# Fitting a minibinder to a BrnT toxin

An exposed β-strand edge poses two chemical problems at once: its backbone offers hydrogen bonds that need precise alignment, while its greasy side chains need covering. This site on a bacterial BrnT family toxin adds a third, a neighbouring helix that mixes leucines with positively charged residues.

Target sequence: MRITFDPTKRDKTLSERGLDFDDAALIFAGVTLEVEDTRKDYDEMRVICYGLLEGRMIVVGYTPRGADRHVFSMRKANEREQKRIAPLLKV

Starting minibinder, 66 residues: NLLLLFLRIIIRFAMGKNDKEMIERRKNVKKAAMRVLREEGASEEELREADEFFTRQLEELKRELQ

Predicted starting complex, target first:
């Protein structure tokens, strides 16, 4: 499995949030819980992935593309997500 | 709605080493999810729906591993 992304969006997210899209590979290699994002009629399937990076819960948005995952978003989980999802990831 | 979120979860798992570990981890996810739902005040009906959902996922995993 390979990761792709828009370099401009990667640079902006790194600058504004301190999160590097390249680190999504580390998150995907661990225990994750994923939800297909059906809240809108997107052109492509979008997935919301909850996982861990250096012990912190990170939420990764990606679109599957064959064997690749195209990452378009990374952010820290908010407090409500941490409370509700963290117990599921620690198993 | 937390129940709706949980009913859409796809457990993707790269770290399972064998069938027994995958089954056990799926059981632990169910236990944790049911506990979270109770703590958040889920109704008896919501708890039954969640239990049935996770039970089906576990049984499907067991069938795939045979």
């Amino acid at each position: 499995m390979r990761i792709t992304f828009d370099p401009t969006k990667r640079d902006k997210t790194l600058s504004e949030r301190g999160l590097d899209f390249d680190d999504a590979a580390l998150i995907f290699a661990g225990v994750t819980l994923e939800v297909e994002d059906t809240r809108k009629d997107y052109d492509e399937m979008r997935v919301i992935c909850y996982g861990l990076l250096e012990g912190r819960m990170i939420v990764v948005g990606y679109t599957p593309r064959g064997a690749d995952r195209h990452v378009f978003s990374m952010r820290k989980a908010n407090e409500r997500e941490q409370k509700r999802i963290a117990p599921l990831l620690k198993v | 709605n937390l129940l709706l979120l949980f009913l859409r979860i796809i457990i993707r798992f790269a770290m399972g080493k064998n069938d027994k570990e995958m089954i056990e981890r799926r059981k632990n996810v169910k236990k944790a999810a049911m506990r979270v739902l109770r703590e958040e005040g889920a109704s008896e009906e919501e708890l039954r729906e969640a239990d049935e959902f996770f039970t089906r996922q576990l049984e499907e995993l067991k069938r795939e591993l045979q």

Every structure and outcome here was predicted by a model, and none was tested experimentally.

In the starting design, a short binder strand paired with the target's edge at Thr32 and Glu34. The binder's first helix reached target Val35, Arg84 and Leu88, and its second lay along the target's tail, from Lys83 to Val91. Each variant added one mutation to the best design so far, the incumbent, and was compared with it.

## The paired strand

Ile10→Lys changed a binder strand residue that shared a backbone hydrogen bond with target Glu34. Predicted engagement with the target intensified, and the variant became the incumbent. Lys10 kept that bond, and binder Ala14 gained a contact with target Ala29. A positive side chain may suit the neighbourhood of acidic Glu34, although no salt bridge appeared.

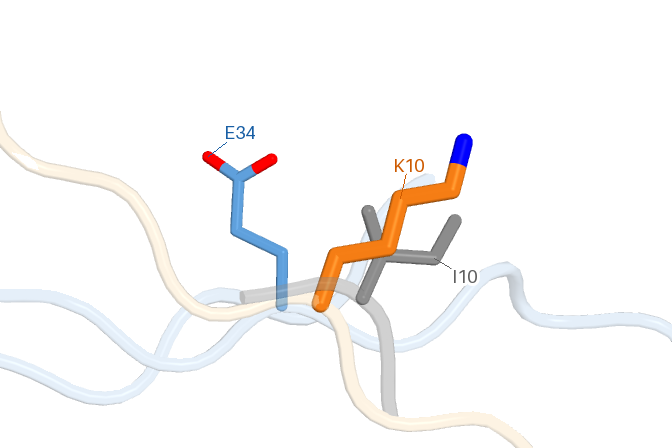
Ile10→Lys beside target Glu34, with the old side chain in gray, the new one in orange and the target's residues in blue. These views use one predicted model apiece and draw its polar contacts as dashes; the description keeps to bonds found in a majority of the models.

## The first helix and the loop after it

Leu5→Thr replaced a binder leucine that rested against target Val35. According to the prediction, this variant bound far worse than the incumbent. The model could not place it reliably. Threonine is shorter, more polar and branched at its β-carbon, so it may have both covered less surface and weakened the helix.

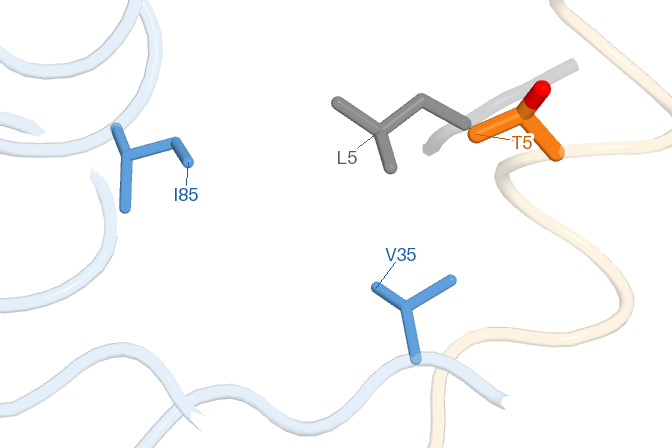
Leu5→Thr with target Val35 and Ile85.

Leu2→Pro altered the start of the same helix, where the leucine touched target Arg84. Introducing it sharply lowered the computed affinity. No dependable bound arrangement emerged. Proline lacks leucine's reach and restricts the backbone, either of which could have unsettled this end of the binder.

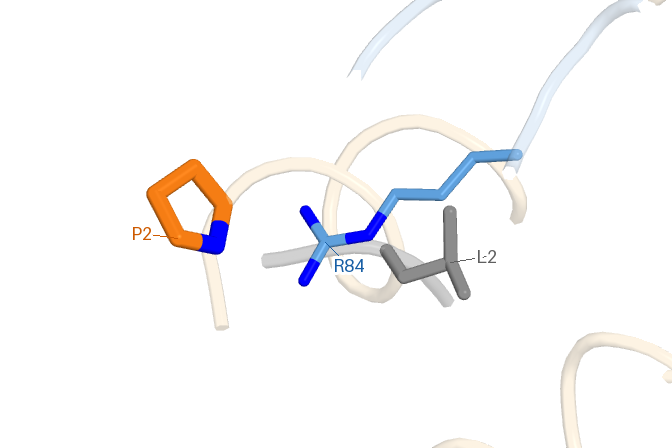
Leu2→Pro laid onto the earlier design's pose, next to target Arg84.

Leu5→Val returned to the binder residue lying against target Val35. The result was a weaker predicted hit than the incumbent, and its placement was uncertain. Valine resembles threonine in shape but is nonpolar, and it cost less. That suggests greasiness helped here, while leucine's length or helical preference also mattered.

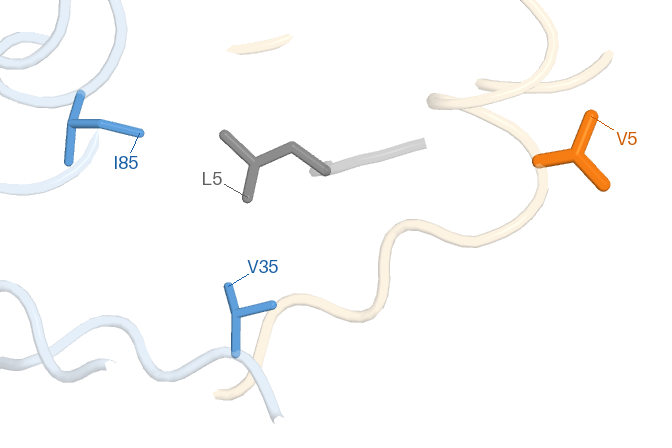
Leu5→Val overlaid on the earlier pose, with target Val35 and Ile85.

Ile9→Leu reshaped a binder loop residue that touched target Leu33 and Val35. In the model, this binder outbound the incumbent by a wide margin and replaced it. Leu9 contacted target Val35 and Tyr50, and binder Val36 and Glu40 settled against target Arg84. Binder Leu5 lost target Val35, and binder Val29 lost target Val91. Moving the side chain's branch outward probably let it reach Tyr50 and reseated the interface.

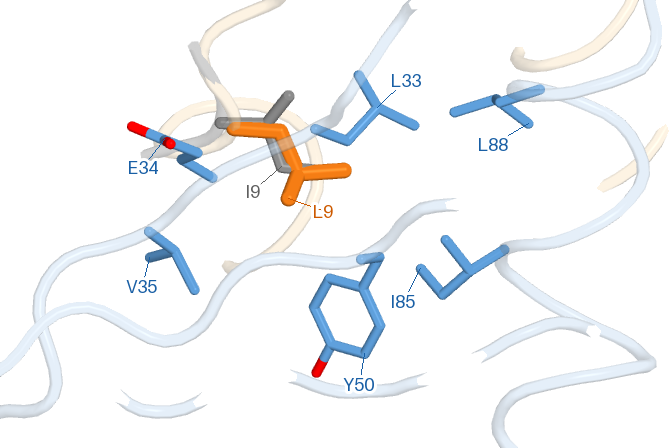
Ile9→Leu among target Leu33, Glu34, Val35, Tyr50, Ile85 and Leu88.

## Facing the target's helix

Glu40→Phe replaced an acid in the binder's second helix that formed salt bridges with target Lys83 and Arg84. The model returned severely impaired binding, with no trustworthy pose. A bulky aromatic ring plausibly made a poor neighbour for this charged patch, though the mutation changed size and charge together.

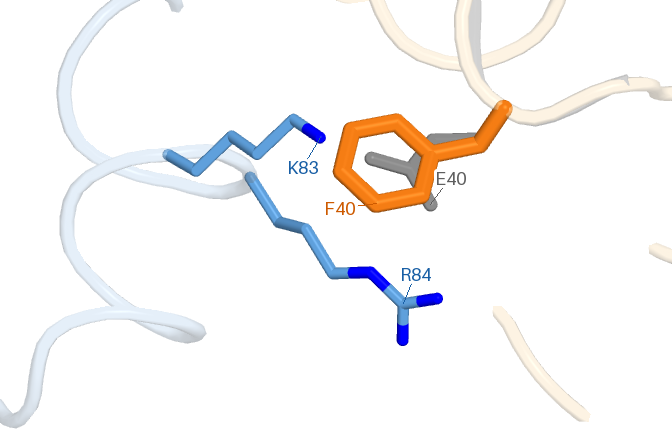
Glu40→Phe superimposed on the earlier pose, near target Lys83 and Arg84.

Ala32→Val enlarged a binder residue that sat against target Leu88. Predicted engagement faded dramatically, and the complex was left poorly defined. Where helices approach closely, alanine may be all that fits, and valine is also a poorer helix former.

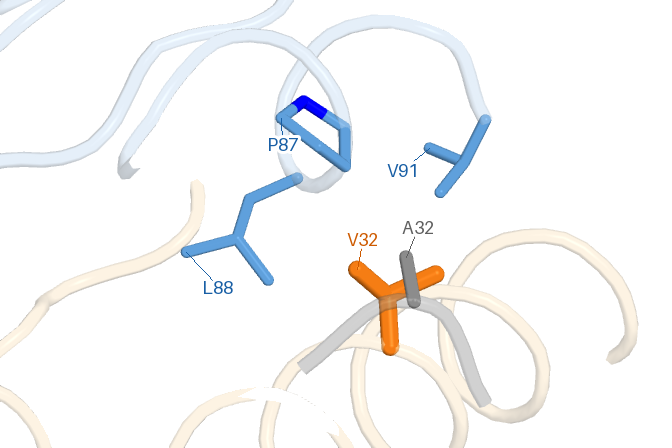
Ala32→Val with target Pro87, Leu88 and Val91.

## The strand and its flanks

Arg8→Tyr exchanged a binder arginine that lay across target Val35 and hydrogen-bonded to target Thr38 and the backbone of Glu36. The variant was predicted to bind much worse than the incumbent. Its position on the target was unresolved. A rigid ring probably could not reproduce arginine's combination of a flexible, greasy stem and a tip rich in hydrogen-bond donors.

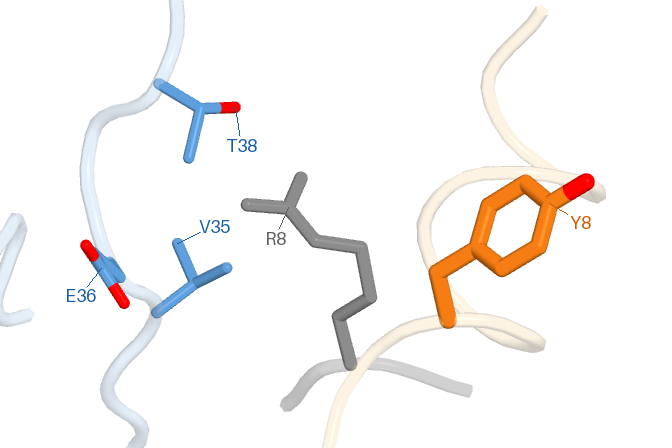
Arg8→Tyr laid onto the earlier pose, with target Val35, Glu36 and Thr38.

Lys10→Met revisited the binder residue whose backbone paired with target Glu34. The mutation cut the expected affinity steeply, leaving no reliable structure to inspect. Methionine has roughly lysine's length without its charge. Since isoleucine had also fared worse than lysine, this position seemed to prefer a charged or polar side chain to a hydrophobic one.

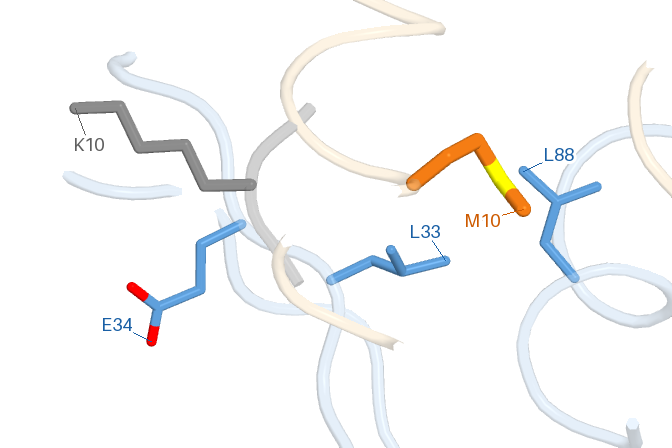
Lys10→Met overlaid on the earlier pose, with target Leu33, Glu34 and Leu88.

Lys17→Glu reversed the charge of a binder loop residue with no lasting target contact. This was a far stronger predicted hit, and it became the incumbent. Glu17 made no consistent contact either, but its neighbours shifted. Binder Met15 gained a backbone hydrogen bond with target Ala29, binder Ala14 moved from target Ala29 to Gly30, and binder Phe13 left target Val31. A changed loop conformation may have extended the strand pairing, though the contacts do not show how.

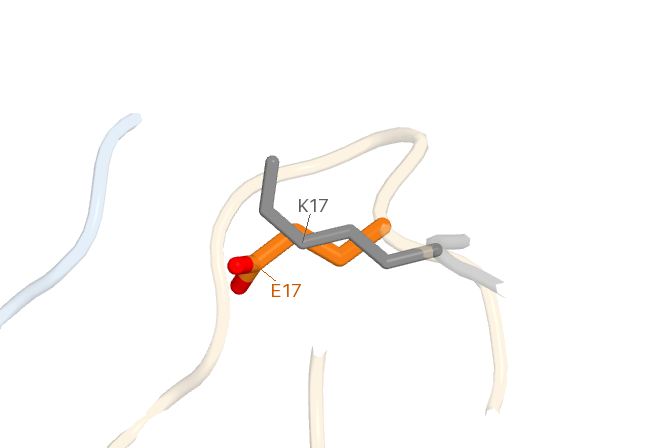
Lys17→Glu, with no target residue close enough to be drawn.

## Between the target's strand and its tail

Arg25→Tyr changed a second-helix binder residue that touched target Val31 and hydrogen-bonded to the backbone of target Val91. This binder underperformed the incumbent in the model. Tyr25 touched both valines and bonded to the backbones of target Leu88 and Leu89, but binder Met15 lost its bond to target Ala29. The new contacts apparently did not compensate. Val91 ends the target chain shown, and arginine may better suit its terminal negative charge.

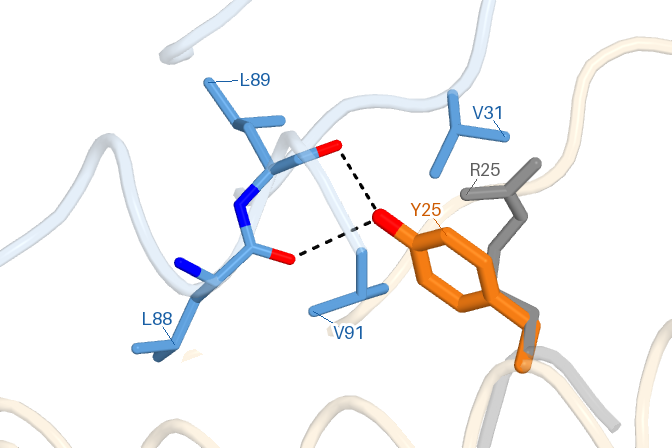
Arg25→Tyr with target Val31, Leu88, Leu89 and Val91.

Ile11→Leu swapped isomers at a binder strand position resting on target Leu33. The model indicated improved binding, and the mutation was carried forward. Leu11 touched the same partner, so the contacts do not explain the gain, though a subtly better fit is possible.

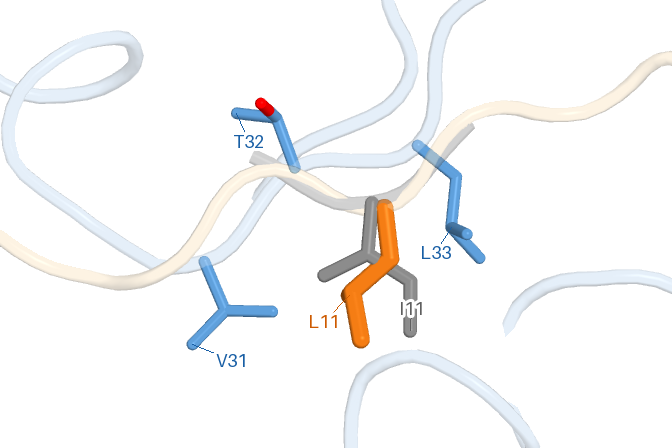
Ile11→Leu beside target Val31, Thr32 and Leu33.

Phe6→Tyr added a hydroxyl to a binder ring that leaned on target Leu88. Predicted engagement remained about steady, so the incumbent stayed. Tyr6 kept that contact and hydrogen-bonded to the backbone of target Arg84, while binder Val36 lost touch with Arg84. The gain and loss may have cancelled, especially as a hydroxyl must give up water to make such a bond.

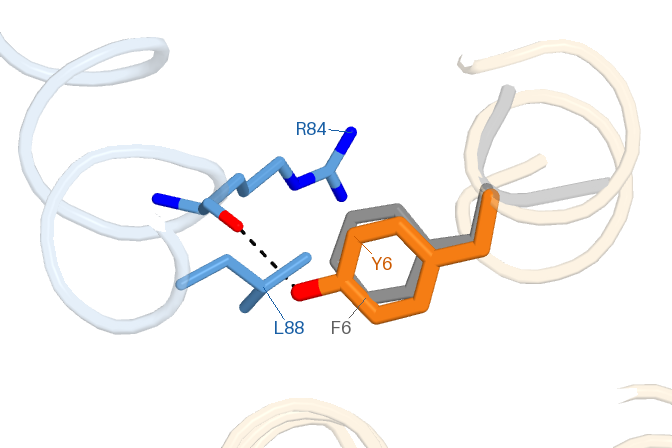
Phe6→Tyr with target Arg84 and Leu88.

Glu40→Gln neutralized the binder acid that bridged to target Lys83 and Arg84. According to the prediction, the variant bound much like the incumbent, and it was not kept. Gln40 only grazed Lys83. The salt bridges therefore seemed to contribute little, and phenylalanine's earlier penalty more likely came from its bulk or hydrophobicity.

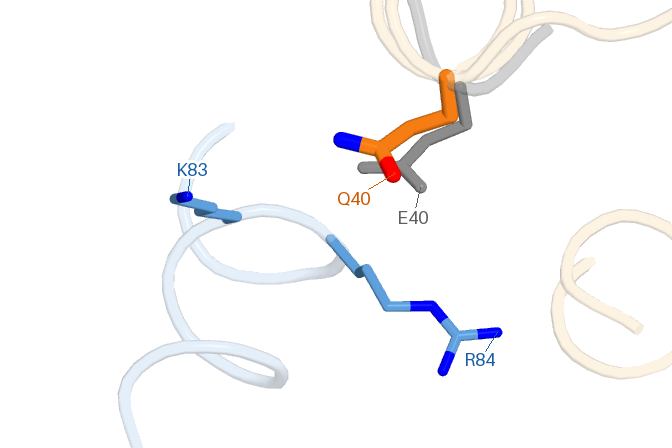
Glu40→Gln near target Lys83 and Arg84.

## The connecting loop and the second helix

Met15→Arg altered the binder loop residue whose backbone bonded to target Ala29. Computed affinity stayed about the same, and Met15 was retained. Arg15 preserved the bond and also nestled against Ala29. An interaction made through the backbone could plausibly tolerate either long side chain.

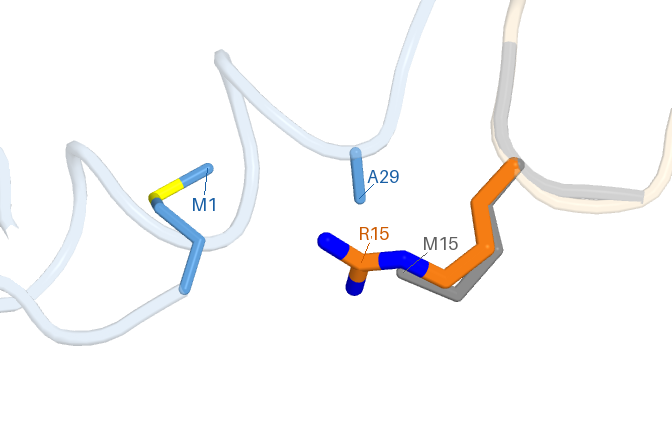
Met15→Arg with target Met1 and Ala29.

Arg25→Val shortened the binder residue that reached target Val31 and the backbone of Val91. It was a weaker predicted hit than the incumbent. Val25 kept only the Val31 contact. Both replacements at this position gave up the positive charge and the hydrogen bond to Val91, suggesting that one or both mattered.

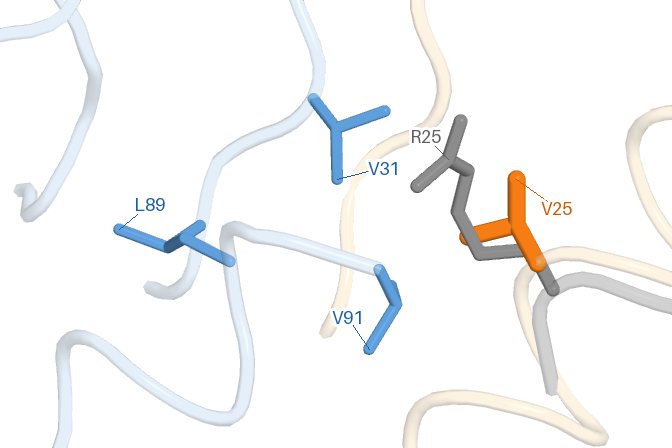
Arg25→Val with target Val31, Leu89 and Val91.

Ala33→Met lengthened a binder residue adjoining target Leu88. In the model, this binder roughly matched the incumbent and did not replace it. Met33 still touched Leu88. Binder Leu5 regained target Val35, while binder Val29 lost target Leu88. There seemed to be room for a flexible side chain here, with no net benefit.

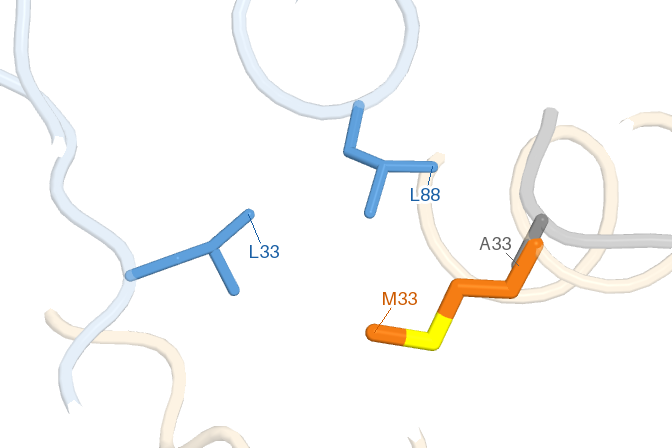
Ala33→Met with target Leu33 and Leu88.

## What this target wants from a binder

The best design overall carried Ile9→Leu/Ile10→Lys/Ile11→Leu/Lys17→Glu. It was predicted to bind far better than the start, with a confidently modelled interface.

Final sequence: NLLLLFLRLKLRFAMGENDKEMIERRKNVKKAAMRVLREEGASEEELREADEFFTRQLEELKRELQ

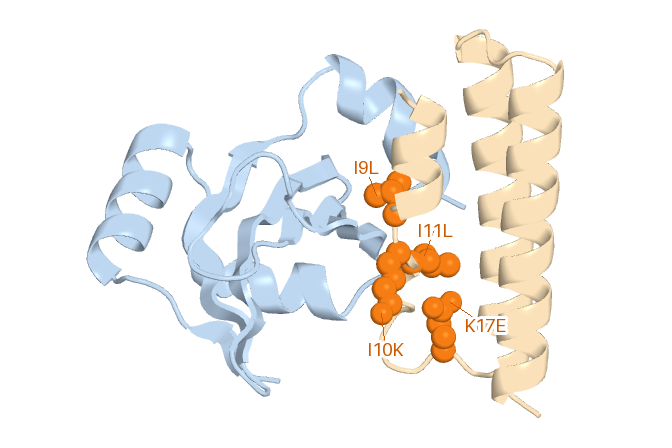
The whole final complex, with the target in pale blue, the binder in pale orange and side chains that differ from the start as orange spheres.

The predictions favored a binder that paired its backbone with target Glu34, Thr32 and Ala29, through binder positions 10, 12 and 15. Leucine was preferred to isoleucine at binder positions 9 and 11, which together covered target Leu33, Val35 and Tyr50. Charged residues were favored around this core: binder Lys10 in the strand, Arg8 and Arg25 bonding to the target's backbone, and Glu17 in the loop, despite its lack of a steady contact.

Along the target's helix, the favored design surrounded target Leu88 with binder Phe6, Val29, Ala32 and Ala33. Tyrosine was tolerated at binder position 6, methionine at 33 and glutamine at 40, as was arginine at loop position 15. The predictions argued against proline at binder position 2, short β-branched residues at 5, valine at 25 or 32, hydrophobic residues at 10, and the aromatic rings tried at 8, 25 and 40.